Designing an antibody against a fish ubiquitin-like domain

The target is a ubiquitin-like domain-containing protein from the Percomorphaceae fishes, possibly just one domain of it. Its site is a largely helical, charge-rich surface with flanking loops and a few hydrophobic side chains.

Target sequence: MGKIYQVVVHGLRGEKMIIDLCNTEEQMQKMTVLQLKEKIAQRLPESAGEESLRLIFTDKMLDEDSKLLSEYGIQNLSVIHMVIKVPGGLQMSPQPSAL

The starting antibody Fv: VH: EVQLVESGGGLIQPGGSLRLSCVVSGFTVSKSLISWIRQAPGKGLEWVSVIWSDGNTNYADSVKGRFTISRDSSQNTLYLQMNSLRAEDTAVYYCARLFVARPAWGQGTLVTVSS VL: DIQMTQSPSPLSASVGDRVTITCQASQDISTNLNWYQQKPGKAPKLLIHDASNLRAGVPSRFSGSGSGTDFTFTISSLQPEDIATYYCQQRSGSTITFGGGTKVEIK

Modelled complex:
């Protein structure tokens, strides 16, 4: 059993965040894609829109917010790839782009 | 700036129908977690319905089969179709983005169901 | 639906008092519980999400704790501007439920 359940989030520029999810297996088995997105978004500037955050695990887009992370096969220390889309381009750390 | 503006409330007789609208600006309705939440006069908050970012919908038991949540990407608008209205549906209806990193609420629209 | 039982309601306290509000879920909701503040004539405002996470810009006198079925919301030193009704909200699974609310008044 893991003590603290975490995922590692990688951006397009090689940026890396470790996101703490929960501290029990029971909590981990109930965690949704939406909750993961919310935890990641809290580490990002408020200028990042919710629709700009796209997450990928292996070859799967995490686009079903109501689904459990376990349904995608996400486990402790799984690597999640993150793409943040803003006007005028994509960024790891969201910043508004001038257009 | 983020805004949610509800409309379509009014006085209706029991058994009637209304459609509420929530016009959204500052974010895209089709990619957002948005809910209808109501509050009867002098009472607490009651969740009504949600449309998840992926398009899945859920309803409170009290409104299942009578209410339908939907959205229109081209108008950036959330809807609540309310059929077979009852007196206990009388409330201020809020639309709200429930994404806790970026929460937002409208001002509400009053629906009164009375003879 | 998951039932949320909130107490006390109402609550009277003096400025400077420690205020405690509890919320109990009818089943295990892990930490999927939020706390909202609503002032008269206004839409609710999110204060705490996921049981204990204070939203940016919310004064540090507000705090939350708990997991499973039992949750606590605390105002460490009540201020006059904290007069409001407070709601817990669960978001476990596919449905959402609010508690009945706690109206906090200054005595």
């Amino acid at each position: 059993m893991g003590k603290i359940y975490q995922v590692v989030v990688h951006g397009l520029r090689g940026e890396k965040m470790i996101i703490d999810l929960c501290n029990t297996e029971e909590q981990m088995q109930k965690m949704t894609v939406l909750q993961l997105k919310e935890k990641i978004a809290q580490r990002l500037p408020e200028s990042a829109g919710e629709e700009s955050l796209r997450l990928i695990f292996t070859d799967k887009m995490l686009d079903e917010d109501s689904k459990l992370l376990s349904e995608y096969g996400i486990q402790n220390l799984s690597v999640i790839h993150m793409v943040i889309k803003v006007p005028g381009g994509l960024q790891m750390s969201p910043q508004p782009s001038a257009l | 700036e983020v805004q949610l503006v509800e409309s379509g409330g009014g006085l209706i007789q029991p058994g009637g129908s209304l459609r509420l609208s929530c016009v959204v600006s500052g974010f895209t309705v089709s990619k957002s977690l948005i809910s209808w939440i109501r509050q009867a006069p002098g009472k607490g908050l009651e969740w009504v319905s949600v449309i998840w970012s992926d398009g899945n919908t859920n309803y409170a038991d009290s409104v299942k089969g009578r209410f339908t949540i939907s959205r229109d990407s081209s108008q950036n608008t959330l809807y609540l179709q309310m059929n077979s209205l009852r007196a206990e549906d009388t409330a201020v209806y809020y639309c709200a983005r429930l994404f806790v990193a970026r929460p937002a609420w409208g001002q509400g629209t009053l629906v009164t169901v009375s003879s | 639906d998951i039932q949320m039982t909130q107490s006390p309601s109402p609550l009277s306290a003096s400025v400077g008092d420690r205020v405690t509000i509890t919320c109990q879920a009818s089943q295990d909701i892990s930490t999927n519980l939020n706390w909202y503040q609503q002032k008269p004539g206004k839409a609710p405002k999110l204060l705490i999400h996921d049981a204990s996470n204070l939203r940016a810009g919310v004064p540090s006198r507000f705090s939350g704790s708990g997991s499973g079925t039992d949750f606590t919301f605390t105002i460490s030193s009540l201020q006059p501007e904290d007069i409001a009704t407070y709601y817990c909200q669960q978001r476990s699974g596919s449905t959402i439920t609010f508690g009945g609310g706690t109206k906090v008044e200054i005595k």

Every structure and outcome here is computed, not measured. Residues are numbered sequentially along each chain, and each mutant is made from, and compared with, the best design so far.

Heavy-chain Ser32 grazes target Glu50, Ser53 hydrogen-bonds to target Asp65, and Val100 holds target Glu38 by packing and a backbone hydrogen bond. Does putting methionine, histidine and proline in their respective places disrupt association?

Prediction: Yes, association is disrupted. No reliable pose emerges. Proline cannot donate a backbone hydrogen bond, which may matter, but any of the mutations could be responsible.

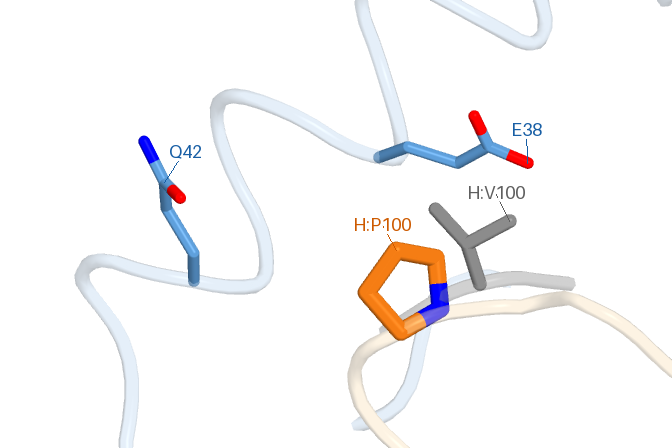
Proline in place of heavy-chain Val100 near target Glu38 and Gln42, with the old side chain gray, the new orange and the target blue. Dashes in these pictures mark polar contacts in a single prediction; the text goes by what most predictions agree on, which may be fewer bonds.

Heavy-chain Asp54 touches target Glu64 and bonds to the Asp65 backbone, while light-chain Arg91 forms a salt bridge with target Glu38. Could you tell me whether glutamate in place of Asp54, with serine in place of Arg91, improves affinity?

Prediction: No, affinity drops. The pose is uncertain. Serine cannot balance the charge of Glu38, a plausible cause.

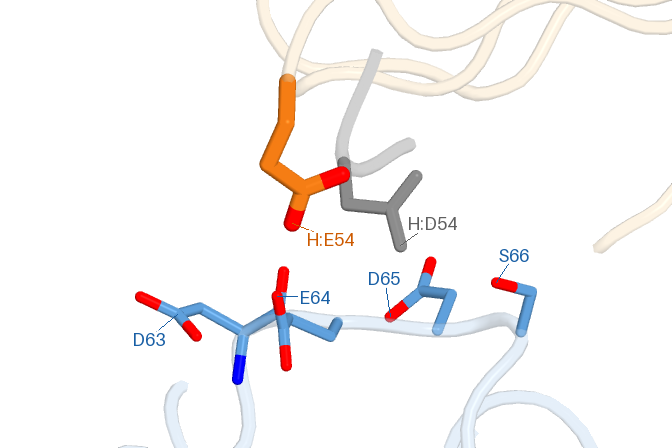
Glutamate in place of heavy-chain Asp54, laid onto the earlier pose beside target Asp63 to Ser66.

Now pair glutamate in place of heavy-chain Asp54 with leucine in place of heavy-chain Val100, changing the contacts with target Glu64, Asp65 and Glu38. Which way does binding move?

Prediction: Upward, and both mutations are kept. Leucine preserves the Glu38 contacts, and heavy-chain Thr28 gains bonds to target Glu51. The longer glutamate adds hydrogen bonds to target Ser66, perhaps outweighing repulsion from Asp65. Losing Arg91 now looks the likelier cause of the previous decline.

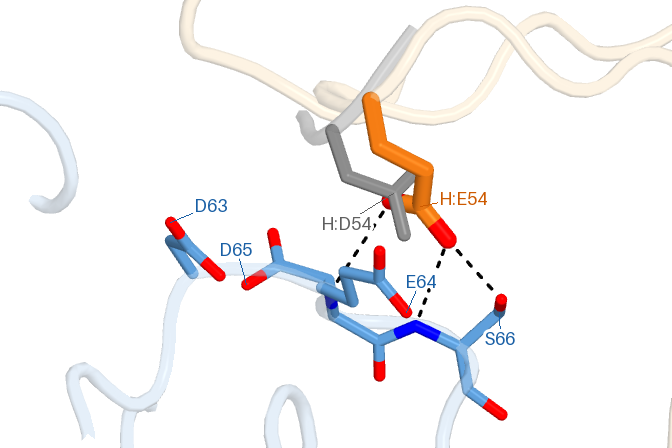
Glutamate in place of heavy-chain Asp54 beside target Asp63 to Ser66.

Heavy-chain Trp52 rests on target Leu34, Asp65 and Ser66, and light-chain Asn32 hydrogen-bonds to target Gln35. What does tyrosine in place of Trp52, with tryptophan in place of Asn32, do to the interaction?

Prediction: It loosens the interaction. Tyrosine keeps the same partners, and tryptophan trades the hydrogen bond for packing on target Met31, Gln35 and Lys39. These contacts leave the decline unexplained.

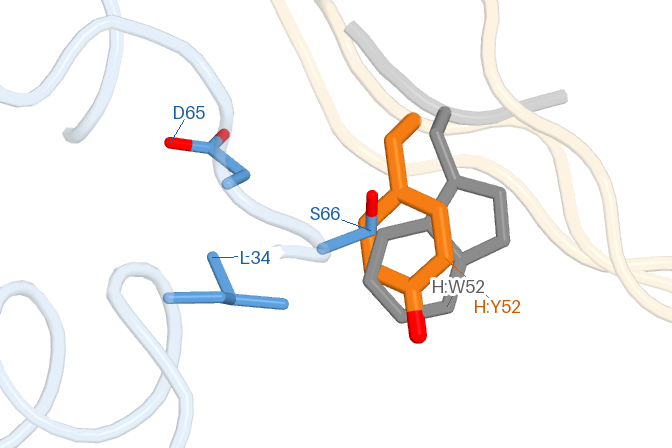
Tyrosine in place of heavy-chain Trp52 near target Leu34, Asp65 and Ser66.

In the heavy chain, Gly26 skims target Glu51, Leu33 meets target Leu34, Phe99 covers target Leu34, Lys37, Glu38, Ala41 and Glu50, and Arg102 bonds to several target backbone groups. If we put proline in place of Gly26, isoleucine in place of Leu33 and leucine in place of both Phe99 and Arg102, should we expect improvement?

Prediction: No, expect a steep decline. There is no dependable pose. Losing arginine's hydrogen bonds is one suspect among several.

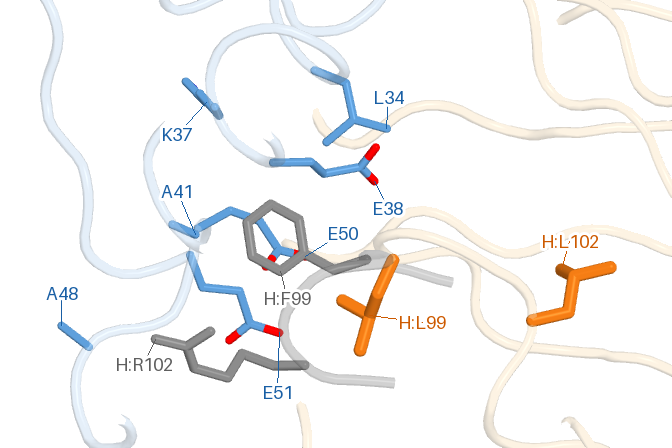
Leucines in place of heavy-chain Phe99 and Arg102 near target Leu34, Glu38, Ala41 and Glu50.

Heavy-chain Ala101 touches target Ala41, a residue also under the broad footprint of heavy-chain Phe99. Does leucine in place of both Phe99 and Ala101 disrupt association?

Prediction: No, association is essentially unaffected, and the mutant is set aside. Leu99 only brushes the target, but Leu101 packs against target Ala41, Gln42 and Glu50, and heavy-chain Arg102 pairs with target Glu51. Gains seem to offset losses.

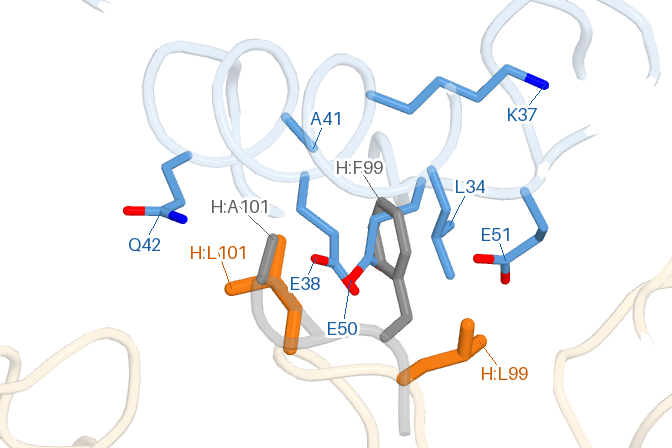
Leucines in place of heavy-chain Phe99 and Ala101 near target Leu34, Ala41, Gln42 and Glu50.

Heavy-chain Ser32 lies at the edge of target Glu50, and heavy-chain Leu100 holds target Glu38. Would aspartate in place of Ser32, with phenylalanine in place of Leu100, improve affinity?

Prediction: No, affinity drops. The binder shifts: aspartate bonds to target Ser52, and phenylalanine packs on target Glu38 and Gln42 without the backbone bond. Contacts with target Glu51 vanish, possibly repelled by the added acid.

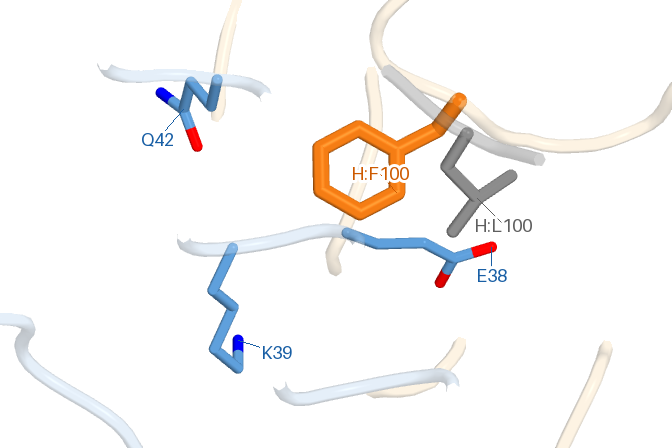
Phenylalanine in place of heavy-chain Leu100 near target Glu38, Lys39 and Gln42.

Heavy-chain Lys31 lies against target Glu51, close to the like charge of target Arg54, and light-chain Asp28 grazes target Lys30. With arginine in place of Lys31 and tryptophan in place of Asp28, in which direction does binding change?

Prediction: Sharply downward. No trustworthy pose is found. A bulky ring may suit this polar edge poorly, though the arginine could also contribute.

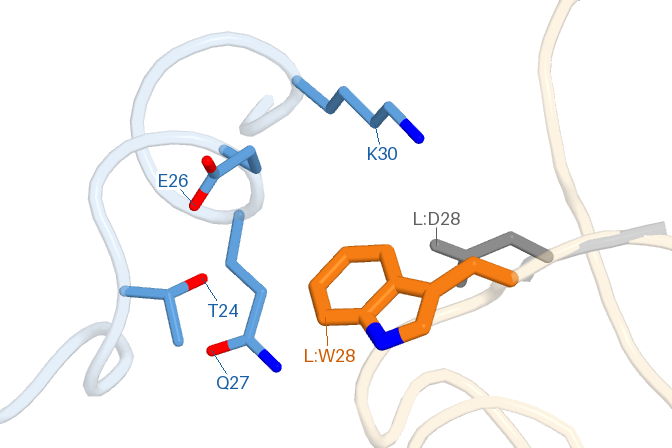
Tryptophan in place of light-chain Asp28, laid onto the earlier pose near target Thr24, Glu26, Gln27 and Lys30.

Next come leucine in place of heavy-chain Phe99 and valine in place of Leu100, both of which contact target Glu38. In the light chain, tryptophan replaces Asn32, partner of target Gln35, and threonine replaces Asn53, which has no steady contact. What happens to the interaction?

Prediction: It tightens, and all four mutations are carried forward. The pose shifts, with Leu99 on target Leu34, Glu50 and Glu51, and the Val100 backbone bonded to Glu50. Trp32 again covers target Met31, Gln35 and Lys39. Its broad ring may suit those long side chains, but credit cannot be divided.

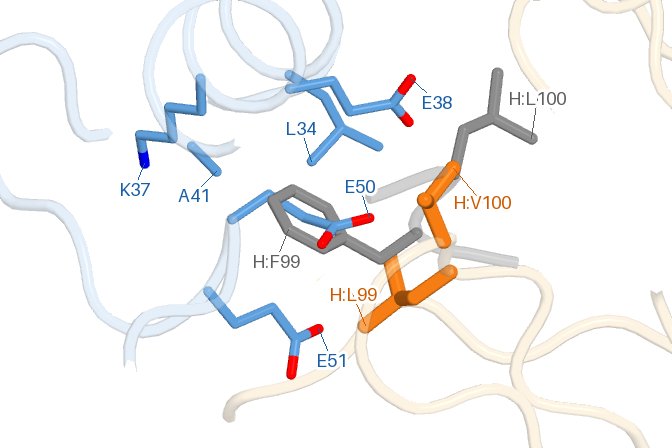
Leucine in place of heavy-chain Phe99 and valine in place of Leu100 near target Leu34, Glu38, Glu50 and Glu51.

Heavy-chain Glu54 bonds to target Asp65 and Ser66. Light-chain Thr31 skims target Lys39, His49 packs on target Gln42, and Ser92 bonds to target Gln27. Should we expect improvement from tyrosine in place of Glu54, aspartate in place of Thr31, arginine in place of His49 and glutamine in place of Ser92?

Prediction: No, expect a large decline. The binder has no convincing pose. Giving up glutamate's hydrogen-bond network may be part of the cost.

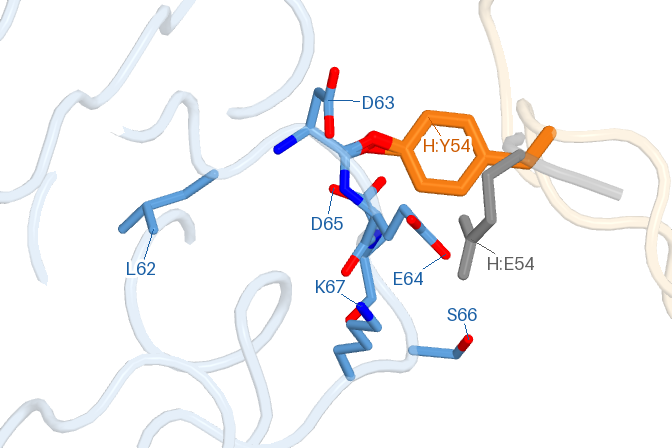
Tyrosine in place of heavy-chain Glu54 beside target Leu62 to Lys67.

Heavy-chain Ala101 now touches target Gly49 and bonds through its backbone to target Glu50, while light-chain Ser92 bonds to target Gln27. Does leucine in place of each disrupt association?

Prediction: No, association is promoted, and both leucines stay. Leu101 packs on target Ala41 and Gln42, and Leu92 on target Gln27 and Lys30. Heavy-chain Val100 returns to target Glu38, and Arg102 pairs with target Glu51. Covering the hydrocarbon parts of polar side chains probably helps.

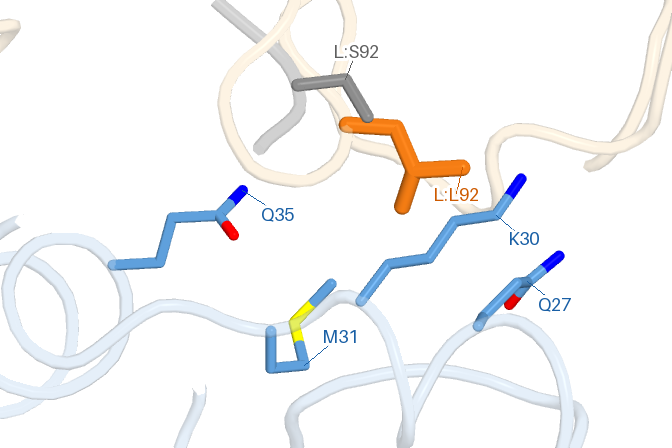
Leucine in place of light-chain Ser92 near target Gln27, Lys30, Met31 and Gln35.

Heavy-chain Leu99 sits against target Leu34 and Glu50, and light-chain Ser30 against target Cys22. Can you tell whether tryptophan in place of Leu99, with glycine in place of Ser30, improves affinity?

Prediction: No, affinity drops. Tryptophan touches more of the target, but the Val100 backbone bond and Arg102 salt bridge of the heavy chain disappear, and glycine leaves Cys22. The ring may displace its neighbours.

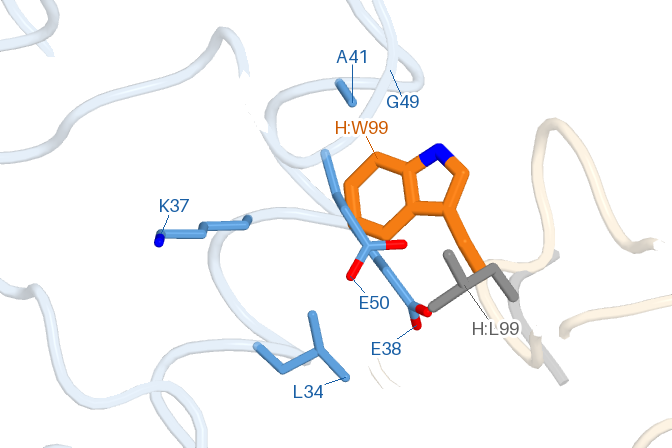
Tryptophan in place of heavy-chain Leu99 near target Leu34, Lys37, Glu38, Ala41 and Glu50.

In the light chain, Ser30 touches target Cys22, Leu92 packs on target Gln27 and Lys30, and Ser94 brushes target Lys30 and Thr32. With alanine, isoleucine and glutamine in their respective places, which way does binding go?

Prediction: Upward, and all three are adopted. Alanine keeps Cys22, isoleucine meets target Gln27 and Met31, and glutamine bonds to the target Ser66 backbone while packing on Leu68. Light-chain Asp28 gains target Asn23. Nonpolar contact and longer polar reach plausibly both contribute.

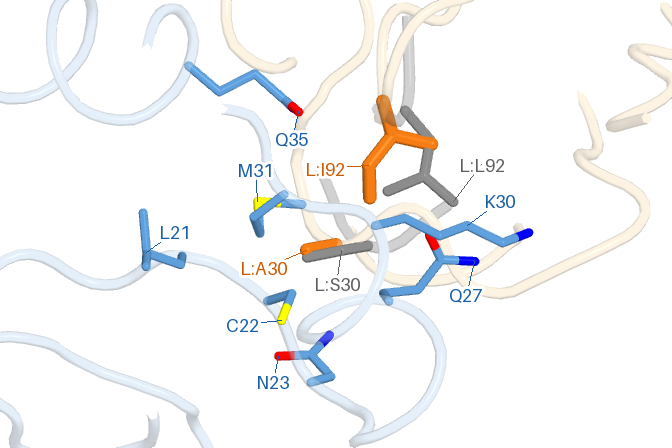
Isoleucine in place of light-chain Leu92 and alanine in place of Ser30 near target Cys22, Gln27 and Met31.

Heavy-chain Leu33 and Leu99 both touch target Leu34. Light-chain His49 grazes target Gln42, and the Gly93 backbone bonds to target Gln35. What follows from tyrosine in place of Leu33, arginine in place of His49 and phenylalanine in place of both Leu99 and Gly93?

Prediction: The interaction loosens greatly. Tyrosine bonds to target Asp65, arginine packs on Gln42, and Phe93 exchanges its Gln35 bond for packing on target Gln27 and Lys30. The heavy chain loses its bonds to target Glu38 from Val100 and Glu50 from Arg102, suggesting crowding.

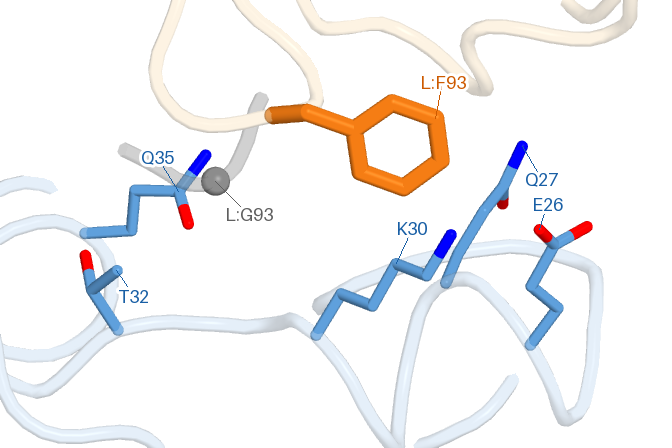
Phenylalanine in place of light-chain Gly93 near target Gln27, Lys30 and Gln35.

Consider tyrosine in place of heavy-chain Trp52, which covers target Leu34, Asp65 and Ser66. Add serine in place of light-chain Ala30, on target Cys22, and leucine in place of both light-chain Ile92, on target Gln27 and Met31, and Gln94, on target Ser66 and Leu68. Should the binder improve?

Prediction: No, expect no meaningful change, so the best design so far stands. Most packing survives, and Leu94 rests on target Thr32 and Ser66, perhaps compensating for the lost hydrogen bond.

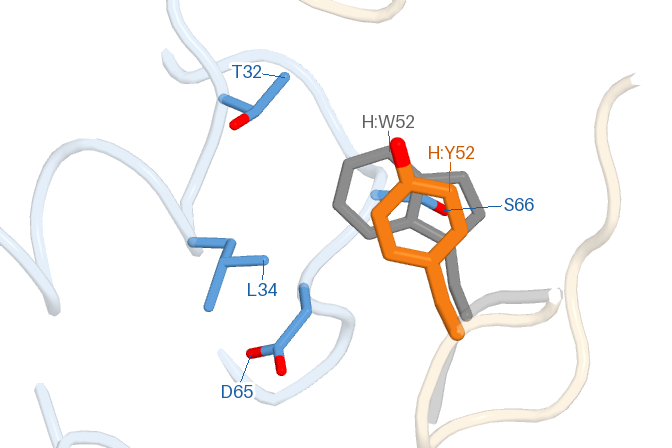
Tyrosine in place of heavy-chain Trp52 near target Thr32, Leu34, Asp65 and Ser66.

Heavy-chain Leu98 just reaches target Glu38, and Leu101 packs on target Ala41 and Gln42. Does tyrosine in place of Leu98, with proline in place of Leu101, disrupt association?

Prediction: Yes, severely. Neither new residue makes a steady contact, and heavy-chain Val100 and Arg102 lose bonds to target Glu38 and Glu50. The loop is probably distorted.

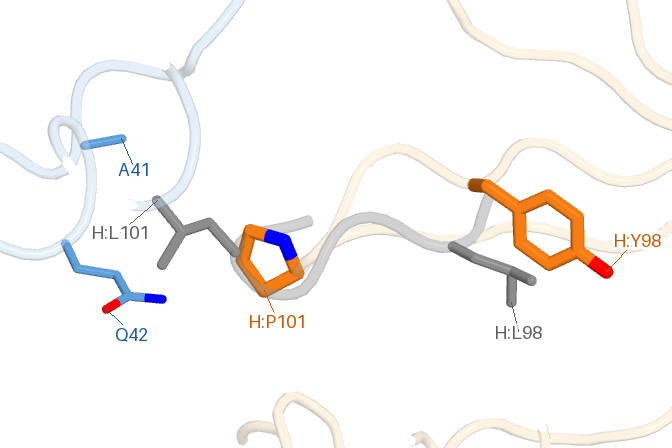
Proline in place of heavy-chain Leu101 and tyrosine in place of Leu98 near target Ala41 and Gln42.

Light-chain Trp32 covers target Met31, Gln35 and Lys39 and bonds to the Leu21 backbone. Would affinity improve with aspartate in its place, plus tyrosine in place of heavy-chain Trp52, on target Leu34, and leucine in place of light-chain Ile92, on target Met31?

Prediction: No, affinity drops steeply. Aspartate makes only a salt bridge with Lys39. Tyrosine keeps its partners, and leucine leaves Met31 for target Lys30. Both were tolerated earlier, so losing the broad Trp32 ring is the likeliest cause.

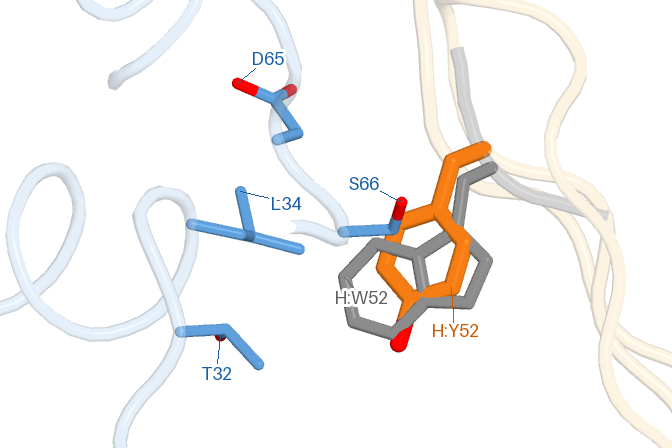
Tyrosine in place of heavy-chain Trp52 beside target Thr32, Leu34, Asp65 and Ser66.

Heavy-chain Leu99 touches target Leu34 and Glu50, Leu101 touches target Ala41 and Gln42, and light-chain Ala30 touches target Cys22. With phenylalanine in place of both leucines and proline in place of Ala30, where does binding head?

Prediction: Far downward. Both rings add contact with target Glu38, and proline with target Gln27, but heavy-chain Arg102 loses its salt bridges to target Glu50 and Glu51. Extra packing apparently cannot repay that loss.

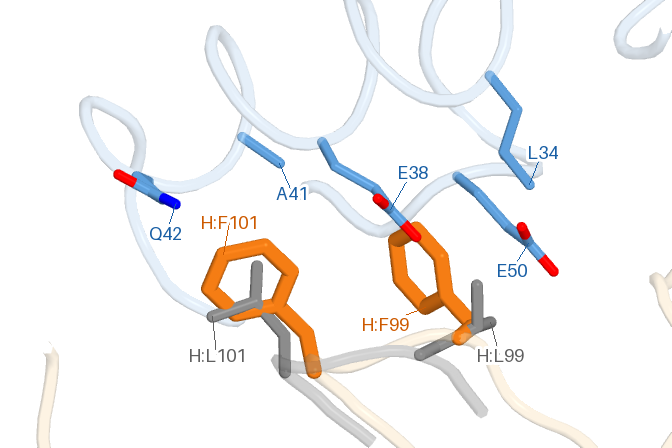
Phenylalanines in place of heavy-chain Leu99 and Leu101 near target Leu34, Glu38, Ala41, Gln42 and Glu50.

The best design overall is the mutant that brought in light-chain Ala30, Ile92 and Gln94. It also carries light-chain Trp32 and Thr53 and heavy-chain Glu54, Leu99 and Leu101. Its modelled interface is confident, and it is predicted to bind far better than the starting design.

Final sequence: VH: EVQLVESGGGLIQPGGSLRLSCVVSGFTVSKSLISWIRQAPGKGLEWVSVIWSEGNTNYADSVKGRFTISRDSSQNTLYLQMNSLRAEDTAVYYCARLLVLRPAWGQGTLVTVSS VL: DIQMTQSPSPLSASVGDRVTITCQASQDIATWLNWYQQKPGKAPKLLIHDASTLRAGVPSRFSGSGSGTDFTFTISSLQPEDIATYYCQQRIGQTITFGGGTKVEIK

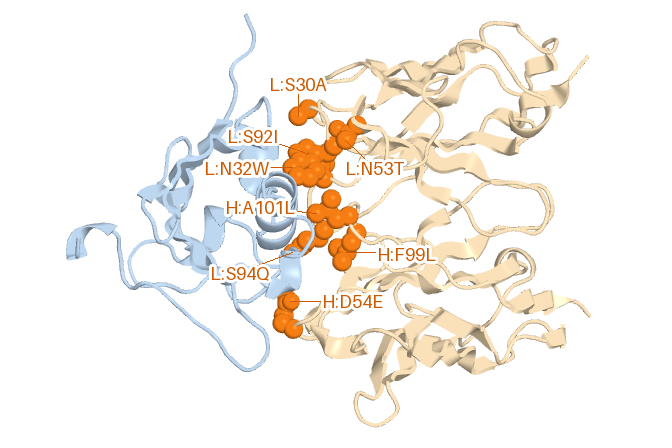
The whole final complex, with the target pale blue, the binder pale orange and changed side chains as orange spheres.

What does this target want? The predictions favor arginines facing its acids: light-chain Arg91 for target Glu38, and heavy-chain Arg102 for target Glu50 and Glu51. They favor tryptophan at light-chain 32 over target Met31, Gln35 and Lys39, an aromatic ring at heavy-chain 52 over target Leu34, and hydrogen-bonding side chains at heavy-chain 53, 54 and 56 for target Asp65 and Ser66. Moderate aliphatic residues suit heavy-chain 99 to 101 and light-chain 92, with alanine or serine at light-chain 30.

The predictions discourage proline or added rings in the heavy-chain 98 to 101 loop, bulk at light-chain 28 or 93, and removal of either arginine, though these mutations were only tried alongside others. Above all, they favor new packing that leaves the salt bridges and backbone hydrogen bonds in place.